Designing a minibinder against a YtkA-like domain

A methionine, the very first residue of the chain, sits in the binding site of this target, a YtkA-like domain-containing protein from Actinomycetes. The structures and binding effects described here are all computed, with nothing measured in the lab.

The target: MKVAGTRYTVTVLPADPVEVWVTSGRVEAVTLAAVMPSMGHARPPVGTVQADVGRFVAEEDMFAMDGVWELSITLSGAQGREVITFSAVIST

The starting binder, 86 residues long: GKLLPPGAEVLYVSYYLEDDGDGIWKLIAAIIFSYEHNGQTWYIIVTTRKKVASDIDEEELEEIEEELEEEAYEKFEEDVEKYFLQ

Folding the sequences together gives this model.
Amino acid sequence: MKVAGTRYTVTVLPADPVEVWVTSGRVEAVTLAAVMPSMGHARPPVGTVQADVGRFVAEEDMFAMDGVWELSITLSGAQGREVITFSAVIST
Amino acid sequence: GKLLPPGAEVLYVSYYLEDDGDGIWKLIAAIIFSYEHNGQTWYIIVTTRKKVASDIDEEELEEIEEELEEEAYEKFEEDVEKYFLQ
């Protein structure tokens, strides 16, 4: 799925592991966060490894249970820092 | 079967095998849907699975993949009802 901020555009694959593909802008680091609003708890942020140029893969599984999650992608690179957020339903 | 309700799309479809041991595997379908609700795009990730023998042939595997995809569409409709429409 394609998500655009003001500095960066990414394609996100929100399956386990989550992948972030940067399609516009030069990104050096990607950090992922997720919270279930119904639980009021955020999990610790998850780092990524750059498996290919512009392809970032989460270092851990992010979703511990089914339900509604708010996901945040923090991108850092040549054009500065940006946070892109979206909501997802995880159903297993 | 029914394709999708208005405002919904399939974004990604993936099938893979997971080894459970003792000659038993799981065939897993992971499907990412998008759904428009109140001017906002939601992403609904549905995973369905079935136990298969480790020596399953390609024709039977394809039949089960179709079954898992159908189940995922049904589950997506249930998820829309549960989380957005009640």

The binder's third strand pairs with the target's last strand through backbone hydrogen bonds to Val89 and Ser91, and a binder helix rests against the same stretch. A script picks the swaps, all in the binder, and each variant is built on the current lead and compared with it.

Variant 1. For p.Glu18Lys/p.Tyr43Phe/p.Asp79Leu, the predicted strength of binding holds steady. On the binder's first strand, Lys18 gains a salt bridge to target Asp16. On the third, Phe43 touches target Met1 just as tyrosine does. In the helix, Leu79 trades a hydrogen bond to target Ser91 for contact with Val89. Gains and losses may cancel, and the starting design stays.

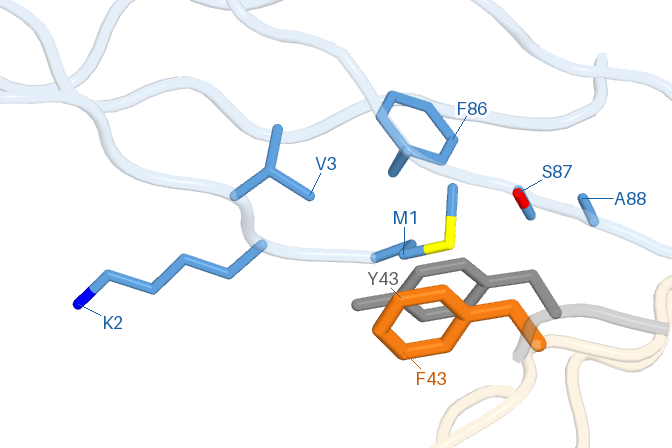
The p.Tyr43Phe swap near target Met1, Val3, Phe86 and Ala88, with the old side chain gray, the new one orange and target residues blue. The close-ups each come from a single predicted structure, whose polar contacts are dashed; the text goes by what most predictions agree on, which may be fewer bonds.

Variant 2. The pair p.Tyr12Glu/p.Trp42Tyr is predicted to be an improvement. On the binder's first strand, position 12 loses its contact with target Leu13, and on the third, position 42 lets go of target Val68 and Ser87. Neither new side chain finds a steady partner in this model, so the contacts do not explain the gain. Both swaps enter the current lead.

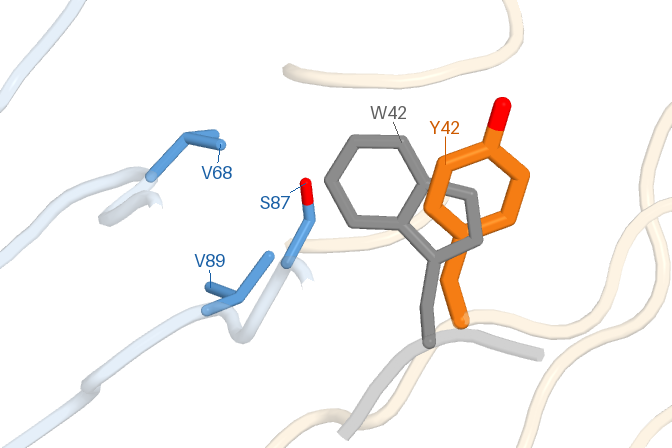
The p.Trp42Tyr swap beside target Val68, Ser87 and Val89.

Variant 3. If p.Tyr43Phe is made alone, binding is expected to be better. Where the binder's tyrosine rests only against target Met1, phenylalanine also reaches Val3, Phe86 and Ala88, and its backbone adds a hydrogen bond to Ser87. Without the hydroxyl, the ring probably settles more easily into this nonpolar patch. Variant 1 shows no such fit, so the surrounding sequence seems to matter. The swap is kept.

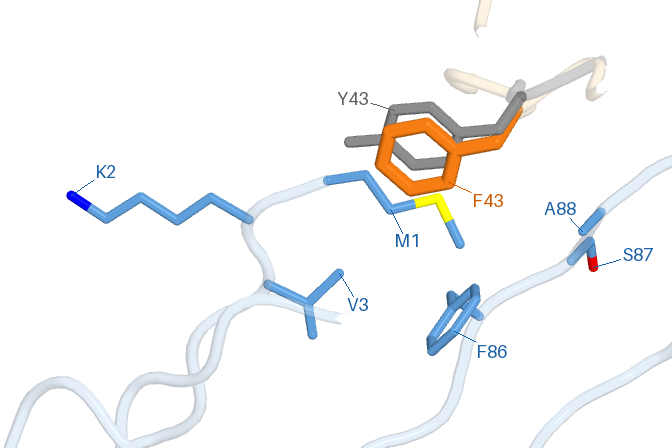
The p.Tyr43Phe swap among target Met1, Val3, Phe86 and Ala88.

Variant 4. Computationally, the binder carrying p.Ile45Lys/p.Arg49Lys binds less well than the current lead. Ile45, in the pairing strand, nestles against target Met1, Pro14 and Ile90. Lysine keeps the strand pairing and hydrogen-bonds to the Pro14 backbone, but leaves Met1 and Ile90, while binder Phe43 slips off Val3 and Phe86. Position 49 loses only a faint touch on target Thr92. A charge in a greasy spot is the likelier culprit, and both swaps are dropped.

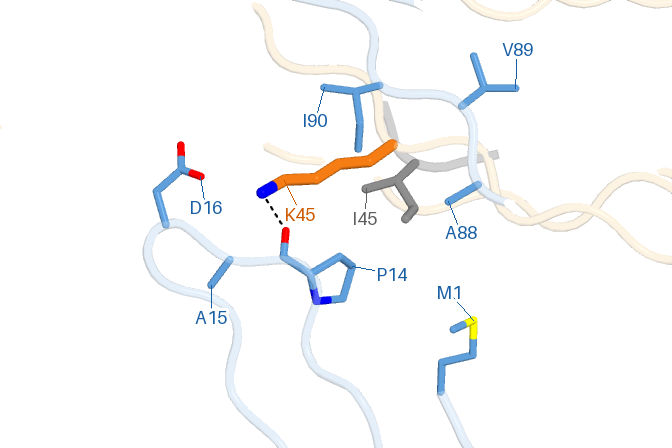
The p.Ile45Lys swap near target Met1, Pro14 and Ile90.

Variant 5. Looking at p.Gln40Lys, the predicted verdict is favorable. The glutamine, early in the binder's third strand, has no lasting partner. Lysine forms a salt bridge with target Glu70 and a hydrogen bond with Ser87, suggesting that a long, positive side chain suits this polar edge of the site. It joins the current lead.

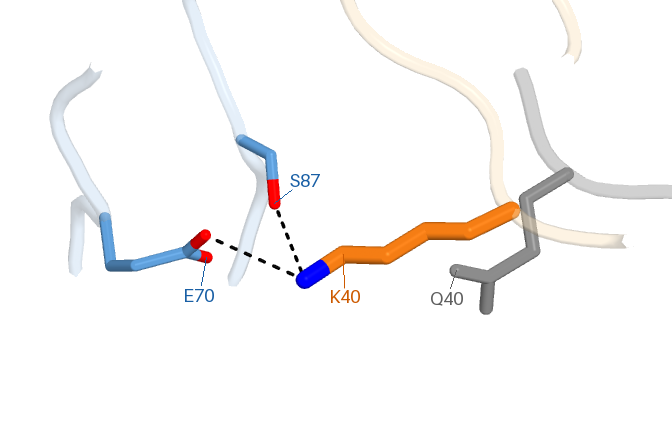
The p.Gln40Lys swap with target Glu70 and Ser87.

Variant 6. For p.Glu18Lys/p.Ala29Gly/p.Ala30Leu, modelled binding grows stronger. On the binder's second strand, Leu30 reaches target Pro14, which alanine does not, while positions 18 and 29 hold no steady contact before or after. In the helix, Lys75 picks up a hydrogen bond to the target's Thr92 backbone and Asp79 meets Val89. Covering the nonpolar proline ring plausibly helps, but no swap is isolated. All three carry forward.

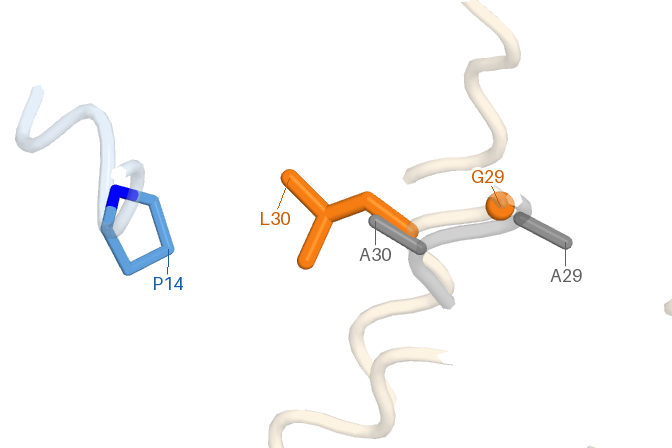
The p.Ala30Leu and p.Ala29Gly swaps near target Pro14.

Variant 7. The pair p.Glu36Gln/p.Asp79Ala is predicted to be a wash. In the binder's helix, Ala79 gives up the hydrogen bond to target Ser91 and only grazes Val89. Position 36, on the second strand, stays uninvolved, and binder Lys18 gains a salt bridge to target Asp16. The lost bond is apparently either modest or compensated. The current lead stands.

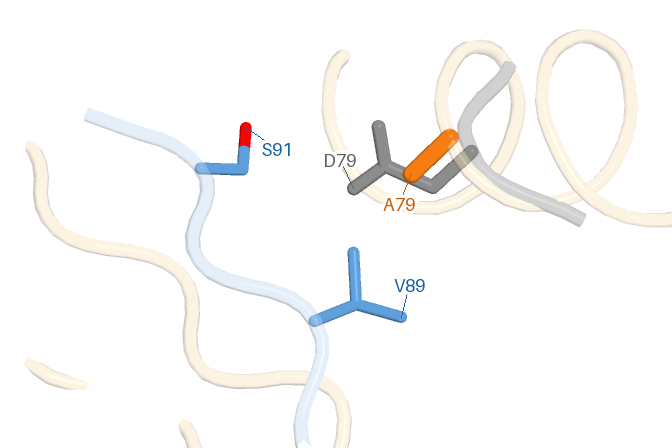
The p.Asp79Ala swap beside target Val89 and Ser91.

Variant 8. If p.Thr41Ala/p.Phe43Met/p.Tyr83His is made, binding is expected to be much poorer. Binder Met43 keeps target Met1 and Phe86 but misses Val3 and Ala88, and neighboring Ile45 loses Met1. In the helix, His83 retains only Val68 of the tyrosine's target partners, Gly67, Val68 and Val89. Position 41 brushes target Ser87 either way. Thinner packing in two places may explain the drop, and nothing is kept.

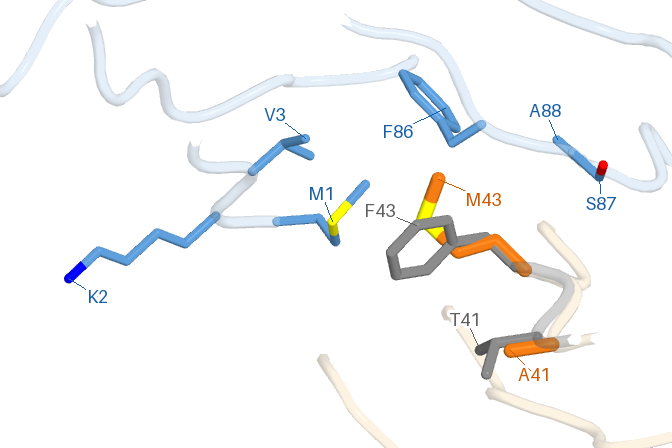
The p.Phe43Met and p.Thr41Ala swaps near target Met1, Val3, Phe86, Ser87 and Ala88.

Variant 9. Computationally, the binder carrying p.Phe43Arg/p.Arg49Gln/p.Tyr83Asp binds far less well than the current lead. No reliable complex emerges, so there are no new contacts to read. Charges replace two binder rings that cover nonpolar target surface, around Phe86 and Val89, which seems a likelier cause than changing position 49 at the fringe. The variant is discarded.

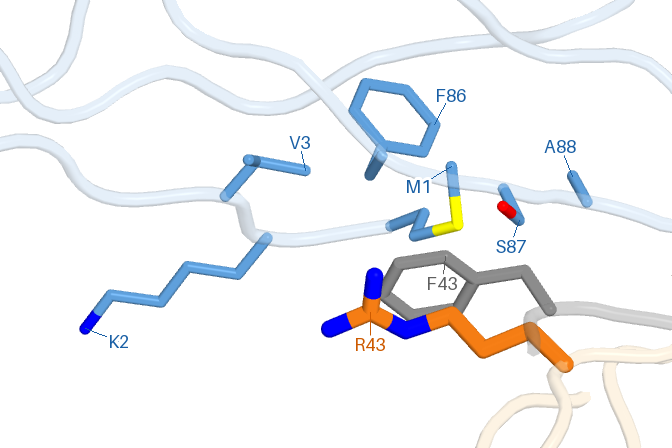
The p.Phe43Arg swap with target Met1, Val3, Phe86 and Ala88.

Variant 10. Looking at p.Asp57Ser, the predicted verdict is neutral. This binder loop position has no steady hold on the target as either residue, so removing its charge presumably matters little. Aspartate stays.

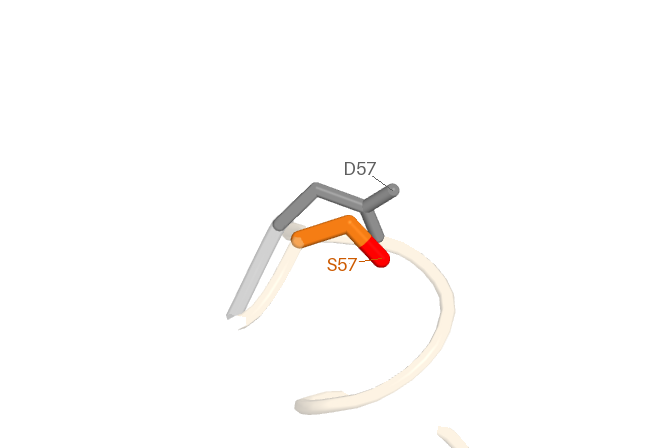
The p.Asp57Ser swap, with no target residue close enough to draw.

Variant 11. For p.Lys40Tyr/p.Tyr42Thr/p.Phe43Ser, predicted binding weakens. All three sit in the binder's third strand. Tyr40 loses lysine's links to target Glu70 and Ser87, and Thr42 merely skims the target strand where tyrosine leans on Ser87. Little Ser43 keeps only Met1 from the nonpolar patch and loses the backbone bond to Ser87. Binder Lys18 finds target Asp16 again, apparently without making up the difference. The current lead is unchanged.

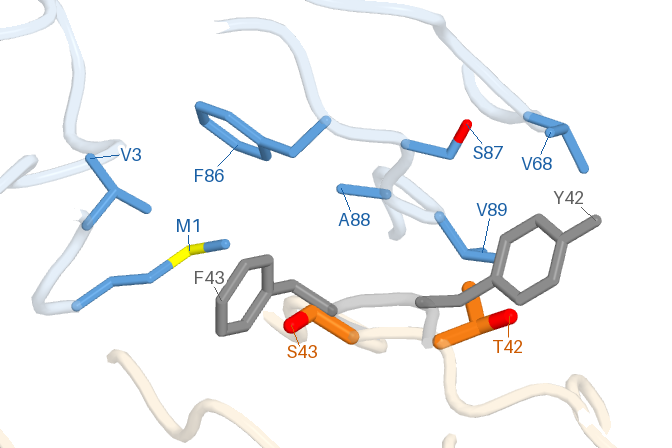
The p.Phe43Ser and p.Tyr42Thr swaps near target Met1, Val3, Phe86, Ser87, Ala88 and Val89.

Variant 12. The trio p.Thr41Ser/p.Lys75Arg/p.Tyr83Glu is predicted to make little difference. Binder Ser41 grazes target Ser87 as threonine does, and Arg75 preserves the hydrogen bond to the Thr92 backbone. Glu83 keeps target Val68 but loses Gly67 and Val89. That tolerance suggests the ring at 83 is dispensable, and points toward position 43 as the larger problem in variants 8 and 9. None of the swaps is adopted.

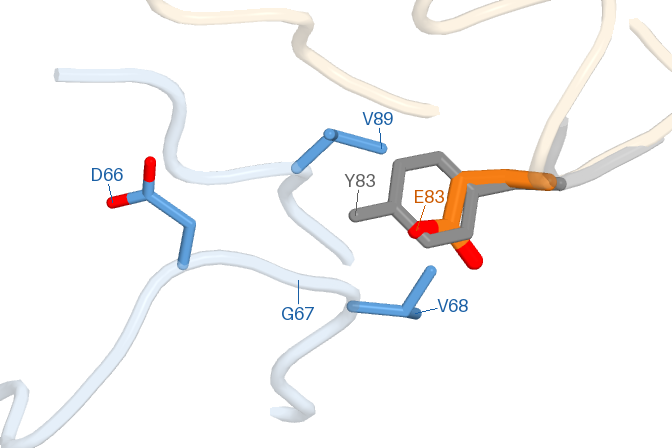
The p.Tyr83Glu swap beside target Gly67, Val68 and Val89.

Variant 13. If p.Lys51Glu is made, binding is expected to be comparable. The position lies at the far end of the binder's third strand, where neither residue engages the target, which probably explains why reversing the charge is tolerated. Lysine remains.

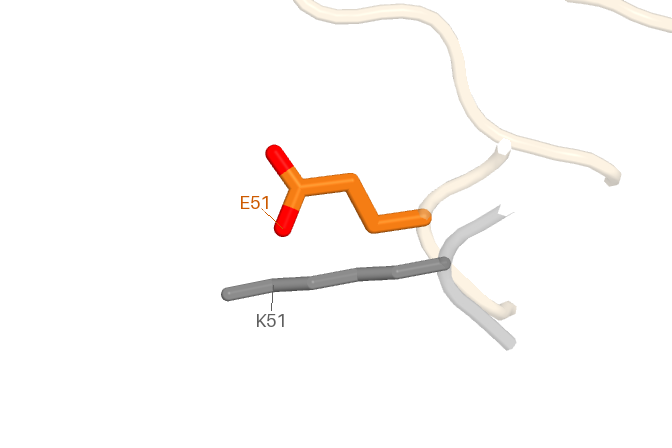
The p.Lys51Glu swap, with no target residue within drawing range.

Variant 14. Computationally, the binder carrying p.Thr48Leu binds about as well as the current lead. Neither side chain at this third-strand position holds the target. Nearby, binder Lys75 moves its hydrogen bond from the target's Thr92 backbone to Ser91, and Thr47 stops resting on Thr92. This end of the interface seems able to rearrange cheaply. The swap is set aside.

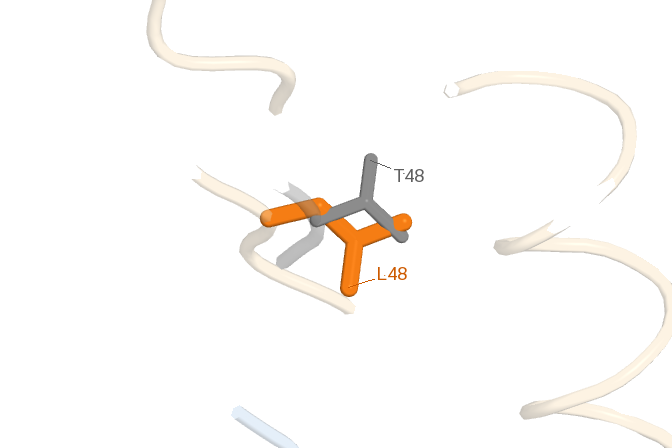
The p.Thr48Leu swap, with no target residue near enough to show.

Variant 15. Looking at p.Phe43Met/p.Val46Leu, the predicted verdict is strongly unfavorable. This time binder Met43 keeps target Met1 and Ala88 but misses Val3 and Phe86. Further along the strand, Leu46 presses on target Ser91, which valine hardly reaches. Binder Tyr42 gains target Val68, while Asp79 loses Val89. As in variant 8, flexible methionine seems a poor substitute for a flat ring, though leucine may share the blame. Both are dropped.

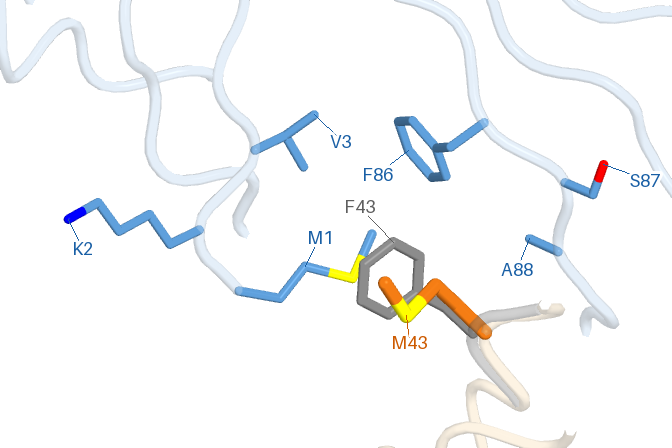
The p.Phe43Met swap among target Met1, Val3, Phe86 and Ala88.

Variant 16. For p.Lys26Tyr/p.Asp57Ser/p.Asp79Leu, modelled binding falls sharply. Binder Leu79 lies against target Val89 and Ser91 but cannot make aspartate's hydrogen bond. Binder Thr47 loses its packing on target Thr92 and Lys75 its bond there, while Tyr42 gains Val68. Positions 26, on the second strand, and 57 make no steady contact before or after. Similar losses are tolerated in variants 1, 7 and 14, so the contacts do not explain the size of this drop. The current lead stays.

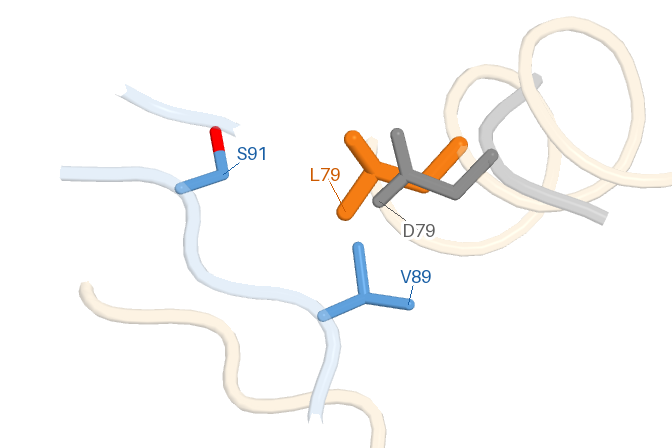
The p.Asp79Leu swap beside target Val89 and Ser91.

The best design overall is variant 6, which carries p.Tyr12Glu/p.Glu18Lys/p.Ala29Gly/p.Ala30Leu/p.Gln40Lys/p.Trp42Tyr/p.Tyr43Phe and is predicted to bind far better than the start. In its confidently modelled interface, binder Glu12 also touches target Met1 and hydrogen-bonds to its backbone.

Its sequence: GKLLPPGAEVLEVSYYLKDDGDGIWKLIGLIIFSYEHNGKTYFIIVTTRKKVASDIDEEELEEIEEELEEEAYEKFEEDVEKYFLQ

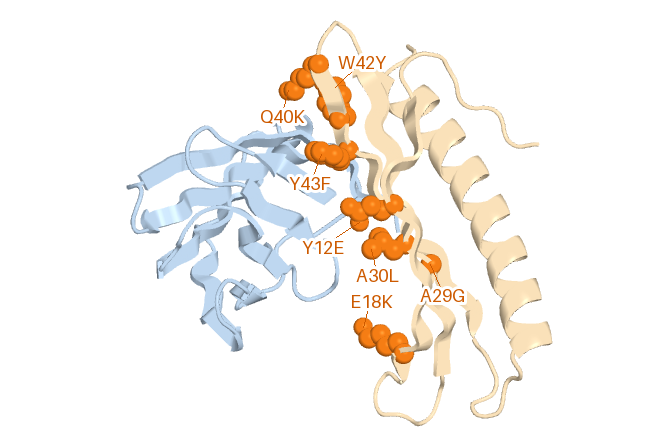
The whole final complex, with the target pale blue, the binder pale orange and side chains that differ from the start as orange spheres.

The predictions favor a binder whose strand pairs, through positions 43, 45 and 47, with target Ser87, Val89 and Ser91. The clearest side-chain preferences are phenylalanine at 43, against target Met1, Val3, Phe86 and Ala88, and lysine at 40, facing Glu70. Nonpolar binder residues at 30, 32 and 45 cover target Pro14, while Ile44 and Phe84 cover Val89. Helix positions 75, 79 and 83 accept some substitutions, and 48, 51 and 57 each tolerate the swap tried. The models argue against methionine, serine or arginine at 43 and lysine at 45, though each is tested only alongside other swaps.